Scientist: How does an antibody grip a site that mixes a proline-containing loop with charged side chains and polar, histidine-bearing helices? The target is a DinB-like domain-containing protein from Cytophagales.

Its sequence: MTPKQAADFFQNQILNYIQDLLLDLSETTYSQPIAPGKWSPKQIIGHLIDSANNNHARFIKAQMKEDLIFEGYAQVEWVDLQHYHQRDWSTLVSFWHHYNLHICHIIDNISEEAWRKKRAQHSLDKMAWQTRPTNEPVTLGYFVLDYIGHLEHHVRQIIPDYVPKLIQNPL

The starting antibody Fv: VH: EVQLVESGGGLVQPGGSLRLSCAASGFTFRSSFMTWVRQAPGKGLEWVSYINGGYDSTYYADSVKGRFTISRDNSKNTLYLQMNSLRAEDTAVYYCARVTQAGDGDYETVWGQGTLVTVSS VL: DIQMTQSPSSLSASVGDRVTITCQASQDVRYNLNWYQQKPGKAPKLLIYDASNLQTGVPSRFSGSGSGTDFTFTISSLQPEDIATYYCQQLGSPPITFGQGTKVEIK

Predicted complex (target, then binder):
């Protein structure tokens, strides 16, 4: 999958489709935890906004250096301090959608060389959703696709019948 | 160190009241899902009540609804269970617990050691 | 309320044996099922979450499987320290409910 194929797929097959499904949810669905002890859909979308923010920075920095070594962030504390529960649902969904459209623009402009470059030093043994051992080189392309997969994983928590499209339609 | 410490258990007559406290330390209390679970002597686990993190919506088992009230004081990092109109069948060890899963991680689980409530005439 | 039925209620096995406990929900809980271990006089300890995920720090001899209404908990090779009562717990819908427990003993 090329950077341009990934960006187009993310925008047109995933983000635009999911936005419509999310906006169709009722308040009793999006304001309640998905199960006791878990986040609500508002908090999950908030986490995806936090993920967009952190990975926005990582995708730019990855094109400016040789390795893929990045620090994690305190996901639970971030969601708590953002007060996502207090936000209007359509506002959260719109912000999530527009921020990820900008990430699509970034992905679309990653060079083939930067996308495919094998990175011997990385922290994807901890930072990736689907982790990779530190003794196996990784690519920025893998890291970007992992970001999209993570997003779909969380969407499935909100919309149980959602089938992840990236796994179903490899390019 | 992450800890939960229950207090306020004891002997009470039927129809009486008790308030259990659960003092928390070592984690972000106000964002945490908190629960009470009880266990009658020689019996299994029974969920009693929970309170959601951040916005404090509450839920109760049918056996205690209307008699028990869960609450928290975030300034004191303390969870409470107000128990009114106590009955003999409320006799149990009461555990407070943090059992929550957020984001991409494992469950974050912490249990107190429990406090005994005995309802007997 | 969703009722949880564990089987068996007790069992006795030798060290090294494979132990299997089942849990049946009265309604579909999807994957929202946890397994707890409780030793006498102790608080419960979470072993398996969301039907099949091993909690960090839990030995790999413990596993879980299933979804919907039928769930299985397995100890692949019973150890002396595994003597305890095991509970399933559903979180698919309030109120949260536990199975009645399965007491595991060494023969």
């Amino acid at each position: 999958m090329t950077p341009k194929q990934a960006a187009d797929f993310f925008q047109n097959q995933i983000l635009n489709y999911i936005q419509d499904l999310l906006l169709d949810l009722s308040e009793t669905t999006y304001s309640q935890p998905i199960a006791p002890g878990k986040w609500s859909p508002k908090q999950i979308i908030g986490h995806l906004i936090d993920s967009a923010n952190n990975n926005h920075a990582r995708f730019i920095k990855a094109q400016m250096k040789e390795d893929l070594i990045f620090e994690g962030y305190a996901q639970v504390e971030w969601v708590d301090l953002q007060h996502y529960h207090q936000r209007d649902w359509s506002t959260l969904v719109s912000f999530w959608h527009h921020y990820n459209l900008h990430i699509c623009h970034i992905i679309d402009n990653i060079s083939e060389e930067a996308w495919r470059k094998k990175r011997a030093q990385h922290s994807l043994d901890k930072m990736a959703w689907q982790t990779r051992p530190t003794n196996e080189p990784v690519t920025l392309g893998y890291f970007v696709l992992d970001y999209i997969g993570h997003l779909e994983h969380h969407v499935r928590q909100i919309i149980p019948d959602y089938v992840p499209k990236l796994i179903q339609n490899p390019l | 160190e992450v800890q939960l410490v229950e207090s306020g258990g004891g002997l009470v007559q039927p129809g009486g009241s008790l308030r259990l406290s659960c003092a928390a330390s070592g984690f972000t209390f106000r964002s945490s899902f908190m629960t009470w679970v009880r266990q009658a002597p020689g019996k299994g686990l029974e969920w009693v009540s929970y309170i959601n993190g951040g916005y404090d919506s509450t839920y109760y088992a049918d056996s205690v609804k209307g008699r028990f009230t869960i609450s928290r004081d975030n300034s004191k990092n303390t969870l409470y269970l107000q128990m009114n109109s106590l009955r003999a069948e409320d006799t149990a060890v009461y555990y407070c617990a943090r059992v929550t899963q957020a984001g991409d991680g494992d469950y974050e689980t912490v249990w107190g050691q429990g406090t005994l409530v005995t309802v007997s005439s | 309320d969703i009722q949880m039925t564990q089987s068996p209620s007790s069992l006795s096995a030798s060290v090294g044996d494979r132990v299997t406990i089942t849990c049946q929900a009265s309604q579909d809980v999807r994957y929202n099922l946890n397994w707890y271990q409780q030793k006498p006089g102790k608080a419960p300890k979470l072993l398996i979450y969301d039907a099949s995920n091993l909690q960090t720090g839990v030995p790999s001899r413990f596993s879980g499987s299933g979804s919907g209404t039928d769930f299985t908990f397995t100890i692949s090779s019973l150890q002396p320290e595994d003597i305890a009562t095991y509970y399933c717990q559903q979180l698919g819908s309030p109120p949260i409910t536990f199975g009645q427990g399965t007491k595991v003993e060494i023969k």

Colleague: It has to cover nonpolar surface while finding partners for the polar groups it buries. Every structure and outcome here is computed, with no experimental confirmation. H: and L: mark the binder's heavy and light chains, target residues have no prefix, and numbering is sequential along each chain.

Scientist: Would L:p.Tyr31Trp, in CDR-L1, hurt the binder's grip?

Colleague: No, predicted binding holds steady. Tyrosine grazes Lys38 and Gln157, while tryptophan only brushes Arg156, so the larger ring seems to find little to do. Elsewhere, H:Ser31 gains a hydrogen bond to Asp80 and H:Tyr59 loses its bond to Gln32. The starting design remains the incumbent, our best so far.

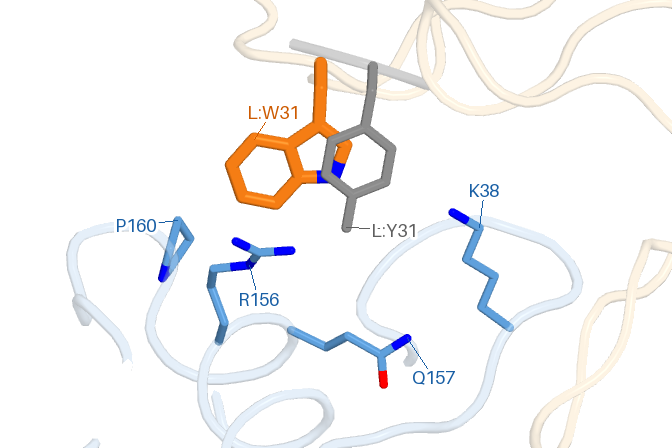
L:p.Tyr31Trp, with the old side chain gray, the new one orange, and target Lys38, Arg156, Gln157 and Pro160 blue. The close-ups each come from a single predicted structure, whose polar contacts are dashed; the text goes by what most predictions agree on, which may be fewer bonds.

Scientist: Is H:p.Asp104Asn, in CDR-H3, harmful or helpful to the complex?

Colleague: Very harmful, by prediction. Aspartate hydrogen-bonds to Gln75, His150 and His154. Asparagine is similar in size but neutral, and replaces an acceptor oxygen with a donor group, which may suit those partners poorly. The variant cannot be placed reliably, so its contacts are unknown.

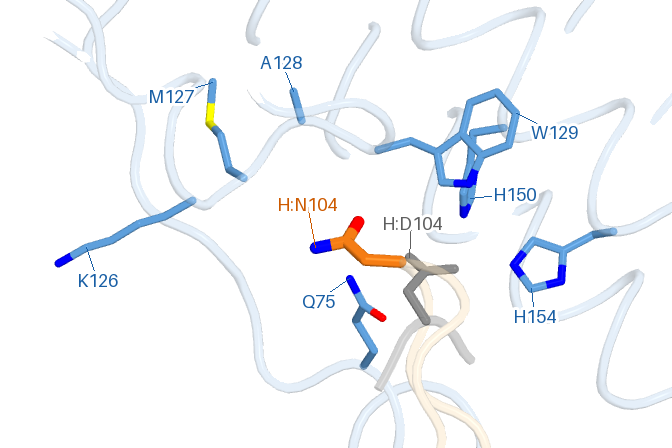
H:p.Asp104Asn, with target residues including Gln75, His150 and His154.

Scientist: Might H:p.Gly54Gln, in CDR-H2, make the antibody bind more poorly?

Colleague: No, it is expected to bind better. Glycine has no lasting contact, whereas glutamine hydrogen-bonds to Gln43, Asp80 and His85 and rests against that histidine. Neighbouring H:Tyr55 gains bonds to Ser40 and Gln43. This polar network apparently outweighs the lost contacts of H:Ser31 with Asp80, H:Tyr59 with Gln32 and L:Leu91 with Pro36. The variant becomes the incumbent.

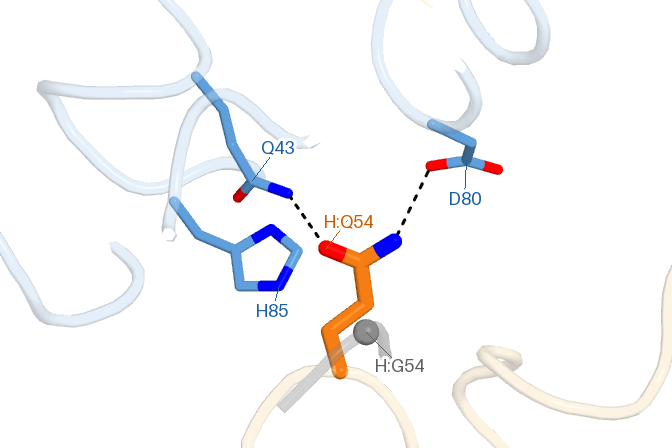
H:p.Gly54Gln, with target Gln43, Asp80 and His85.

Scientist: Would H:p.Val99Thr, in CDR-H3, tighten or loosen the grip?

Colleague: Loosen it, the prediction says. Neither residue makes steady contact with the target, though H:Tyr55 loses its bond to Gln43. Swapping a methyl for a hydroxyl may disturb the packing that supports the binder's loops.

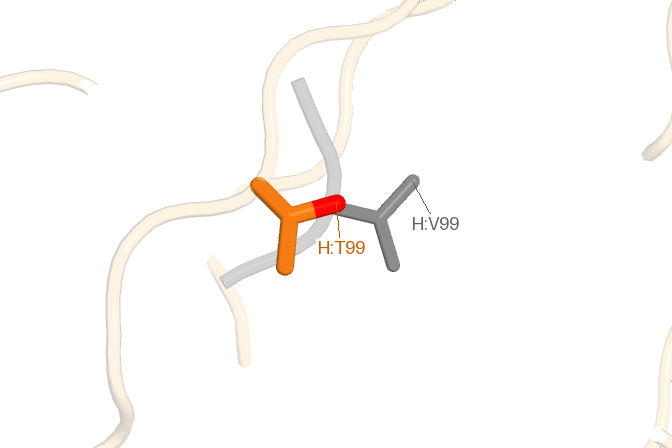
H:p.Val99Thr, with no target residue near enough to draw.

Scientist: Would H:p.Gly103Ser, further along that loop, hurt the grip?

Colleague: Yes, predicted binding weakens sharply. Glycine lightly touches Trp39, Gln75 and Val76, and the serine variant has no dependable pose. Perhaps this spot needs glycine's small size or backbone freedom.

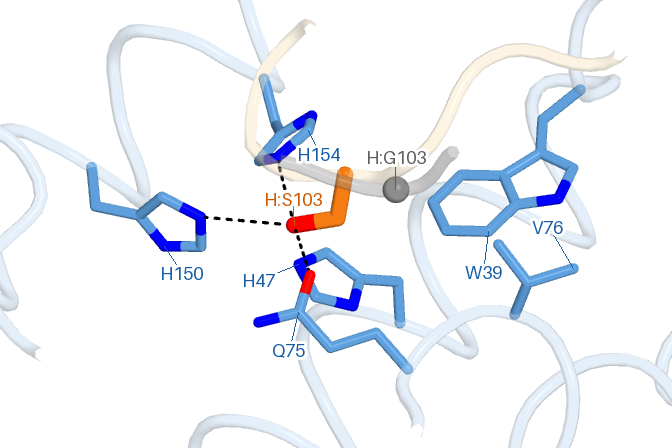
H:p.Gly103Ser, with target residues including Trp39, Gln75 and Val76.

Scientist: Is H:p.Tyr50Ile, in CDR-H2, harmful or helpful?

Colleague: Strongly harmful in the model. Both residues lie against Pro36, and the variant even gains an H:Arg30 salt bridge to Asp80 and L:Tyr31 packing against Arg156. The contacts don't explain the drop, although flat aromatic rings generally make good partners for proline.

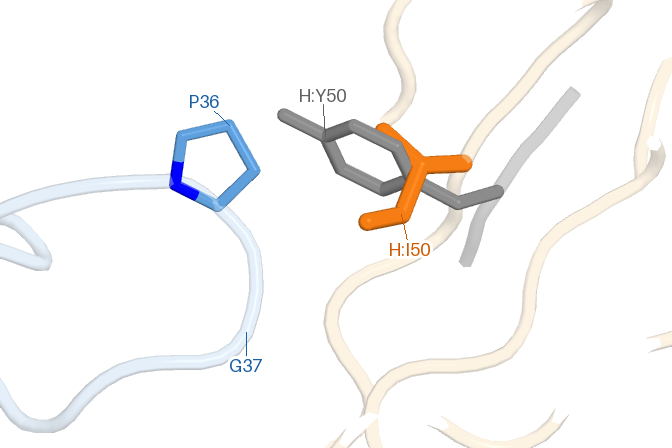
H:p.Tyr50Ile, with target Pro36 and Gly37.

Scientist: Might the CDR-L2 variant L:p.Asp50Asn bind more poorly?

Colleague: Yes, poorer binding is expected. The salt bridge to Lys38 becomes a hydrogen bond from lysine to a neutral amide, suggesting that the negative charge itself contributes.

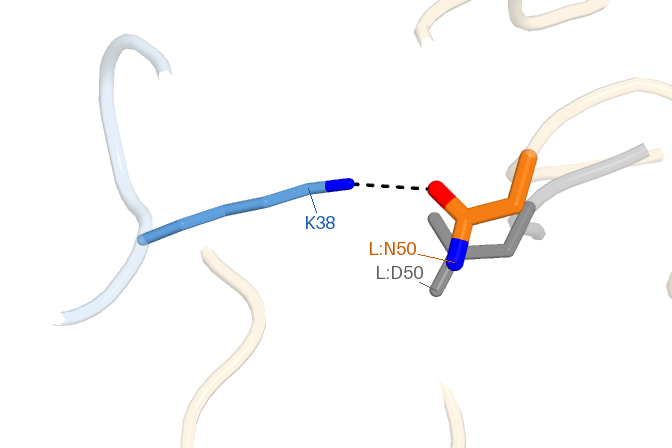
L:p.Asp50Asn, with target Lys38.

Scientist: Would H:p.Tyr50Gly tighten or loosen the grip?

Colleague: It is predicted to loosen it. Removing the side chain removes its contact with Pro36, which plausibly accounts for the loss. Still, the penalty is smaller than with isoleucine.

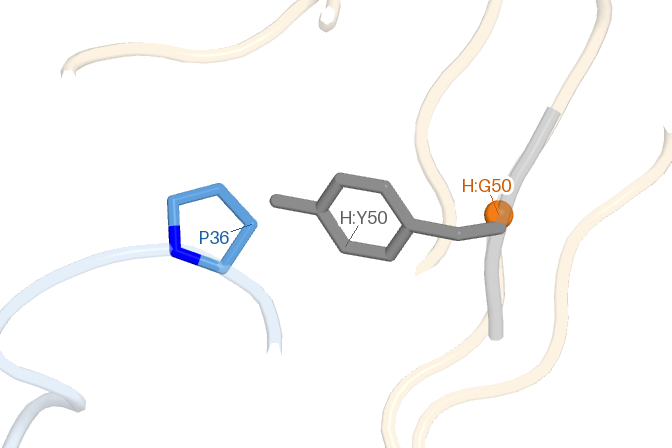
H:p.Tyr50Gly, with target Pro36.

Scientist: Would H:p.Asp104Trp hurt the binder's hold?

Colleague: Yes, modelled binding is far weaker. In the incumbent, aspartate hydrogen-bonds to His47 as well as Gln75, His150 and His154. Tryptophan keeps the backbone bond to Gln75 and packing against Gln75 and His150, and reaches Met127, Ala128 and Trp129. H:Gln101 and H:Gly103 also gain contacts, with Trp39 and His47 respectively. Apparently none of this replaces the carboxylate's hydrogen bonds.

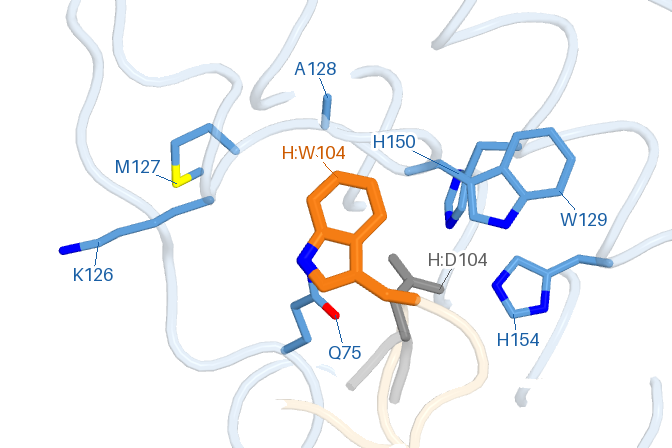
H:p.Asp104Trp, with target residues including Gln75, Met127, Trp129 and His150.

Scientist: Is H:p.Tyr50Val harmful or helpful to the complex?

Colleague: The prediction is severely harmful. Tyrosine sits against Pro36, while the valine variant gives no trustworthy arrangement to inspect. Since valine and isoleucine both fare worse than glycine, branching close to the backbone may add a cost beyond losing the ring.

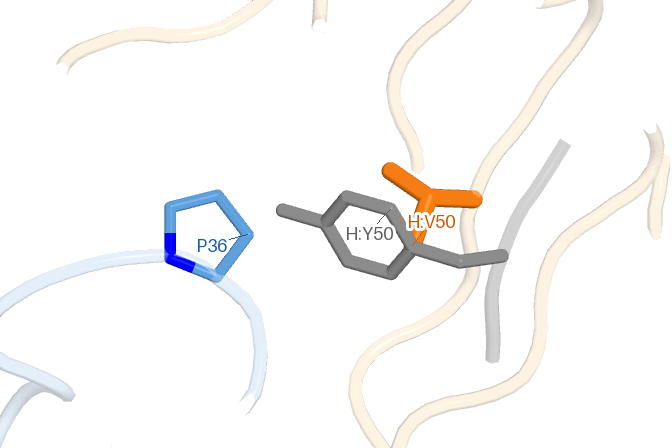
H:p.Tyr50Val, with target Pro36.

Scientist: Might the H:p.Asp104Ser variant bind more poorly?

Colleague: Yes, much poorer binding is expected. Its placement is uncertain, but a short, neutral serine probably cannot reproduce aspartate's network with Gln75 and the histidines.

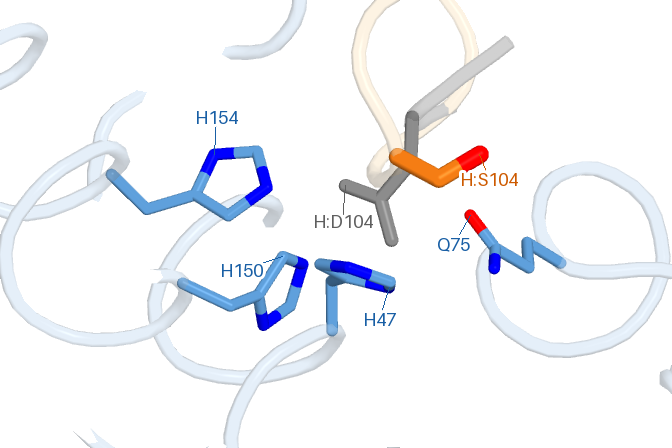
H:p.Asp104Ser, with target His47, Gln75, His150 and His154.

Scientist: Would H:p.Gly103Asn tighten or loosen the grip?

Colleague: Loosen it greatly, as modelled. Where glycine only skims the surface, asparagine presses against Trp39 and hydrogen-bonds to Gln75. However, H:Asp104 loses its bonds to His47 and Gln75. Together with the serine trial, this suggests that a side chain here interferes with seating the adjacent aspartate.

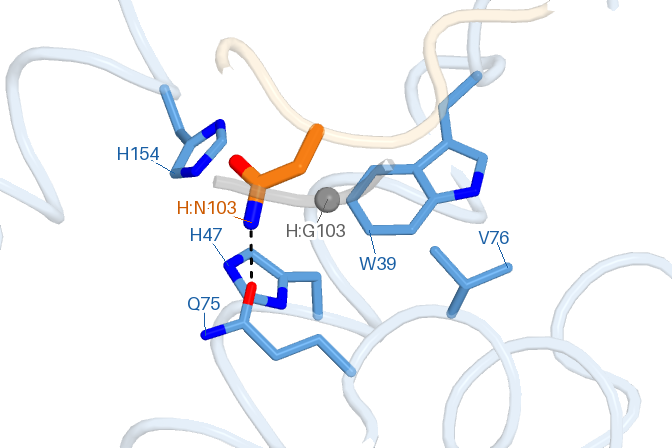
H:p.Gly103Asn, with target residues including Trp39, His47 and Gln75.

Scientist: Would L:p.Gly92Tyr, in CDR-L3, hurt the grip?

Colleague: No, binding is expected to stay about level. Glycine grazes Pro36, and tyrosine merely brushes Ala35 and Pro36. The ring seems tolerated without adding useful packing, so the incumbent stays.

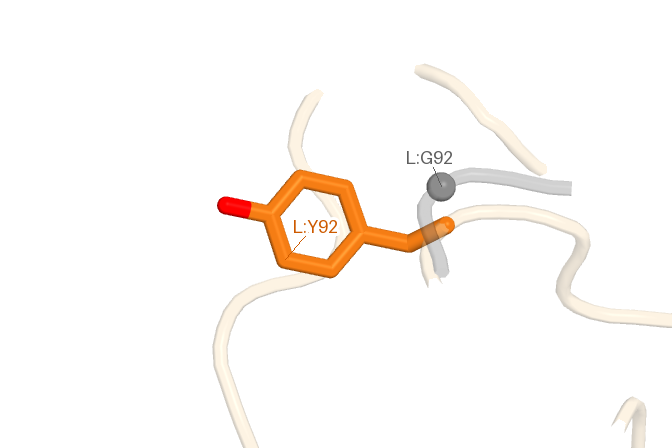
L:p.Gly92Tyr, with no target residue drawn.

Scientist: Is L:p.Asp50Ser harmful or helpful?

Colleague: Very harmful to predicted binding. The Lys38 salt bridge disappears, serine finds no stable contact, and H:Gln101 loses its backbone bond to Gly37. Asparagine at least reaches the lysine, so both charge and reach appear to matter.

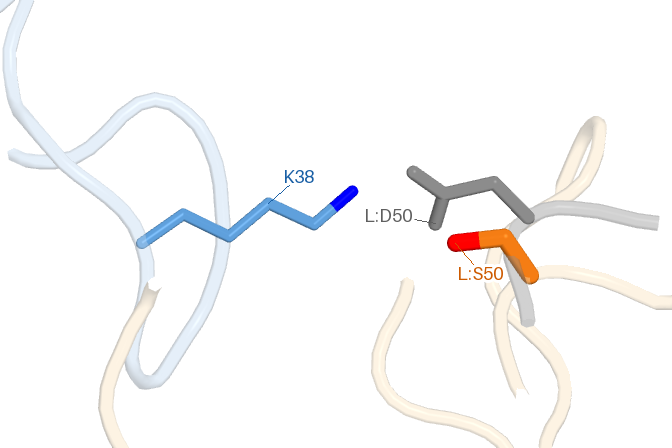
L:p.Asp50Ser, with target Lys38.

Scientist: Might the CDR-L1 variant L:p.Asn32Phe bind more poorly?

Colleague: No, better binding is predicted. Asparagine's hydrogen bond to Lys38 gives way to phenylalanine packing against Ile34, Ala35 and Lys38, while H:Gln101 and H:Tyr107 gain hydrogen bonds to that lysine. The ring plausibly covers nonpolar surface while other residues satisfy the amino group. This variant becomes the incumbent.

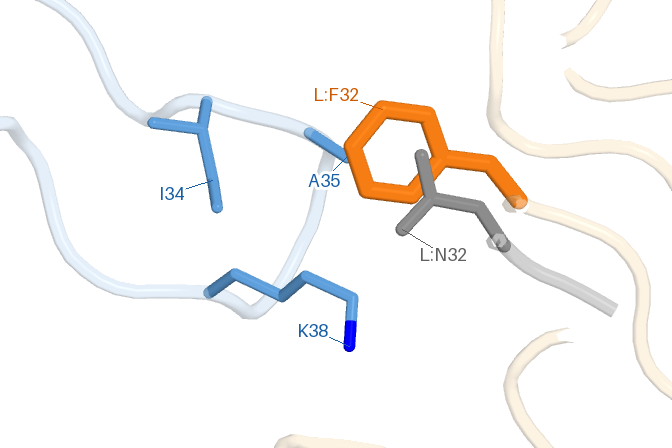
L:p.Asn32Phe, with target Ile34, Ala35 and Lys38.

Scientist: Would H:p.Phe33Leu, in CDR-H1, tighten or loosen the grip?

Colleague: Loosen it substantially, according to the prediction. Leucine still meets Pro36 and Gly37, as phenylalanine does, and H:Tyr107 gains packing against Lys38. But H:Tyr55 loses its Gln43 bond, and packing is lost between H:Thr100 and Gly37 and between H:Ala102 and Trp39. The ring may help position the surrounding loops.

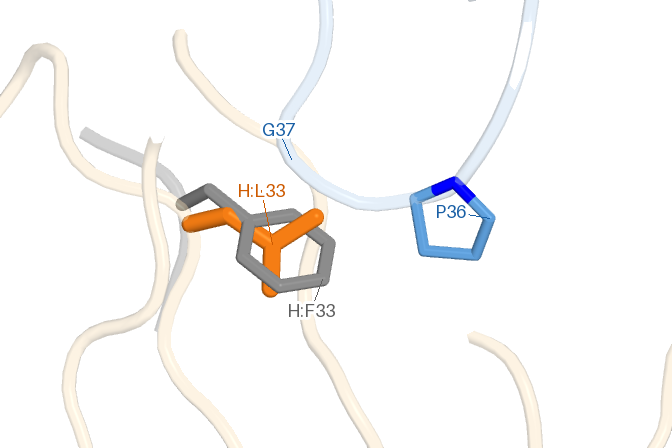
H:p.Phe33Leu, with target Pro36 and Gly37.

Scientist: Which design comes out best overall?

Colleague: The one carrying H:p.Gly54Gln and L:p.Asn32Phe. It is predicted to bind far better than the start, with a confidently modelled interface, although H:Gln54 now retains only its bond to Asp80.

Its sequence: VH: EVQLVESGGGLVQPGGSLRLSCAASGFTFRSSFMTWVRQAPGKGLEWVSYINGQYDSTYYADSVKGRFTISRDNSKNTLYLQMNSLRAEDTAVYYCARVTQAGDGDYETVWGQGTLVTVSS VL: DIQMTQSPSSLSASVGDRVTITCQASQDVRYFLNWYQQKPGKAPKLLIYDASNLQTGVPSRFSGSGSGTDFTFTISSLQPEDIATYYCQQLGSPPITFGQGTKVEIK

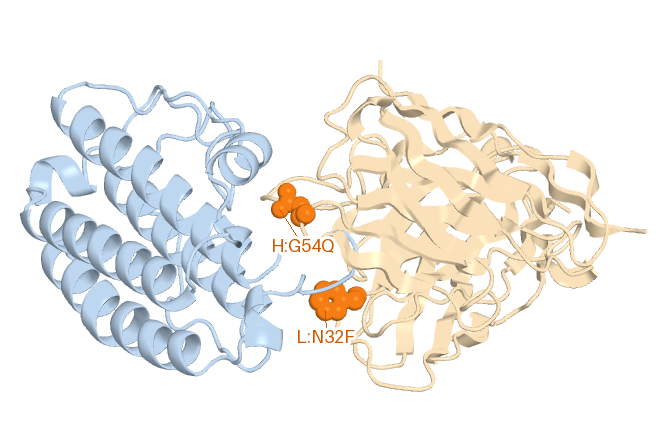
The final complex, with the target pale blue, the binder pale orange, and side chains differing from the start as orange spheres.

Scientist: So what does this target want from a binder?

Colleague: The predictions favor aspartate at H:104, facing Gln75 and the histidines, with glycine beside it at H:103. They favor aromatic rings at H:33 and H:50 against Pro36. Around Lys38, they prefer a carboxylate at L:50 and phenylalanine at L:32, with hydrogen bonds from H:Gln101 and H:Tyr107. At H:54, they reward a polar side chain long enough to reach Asp80.

They argue against neutralizing either aspartate, enlarging H:Gly103, replacing those heavy-chain rings with aliphatic residues, or putting a hydroxyl at H:99. Extra bulk at L:31 or L:92 brings little, and new contacts are a poor trade when they cost the H:Asp104 network.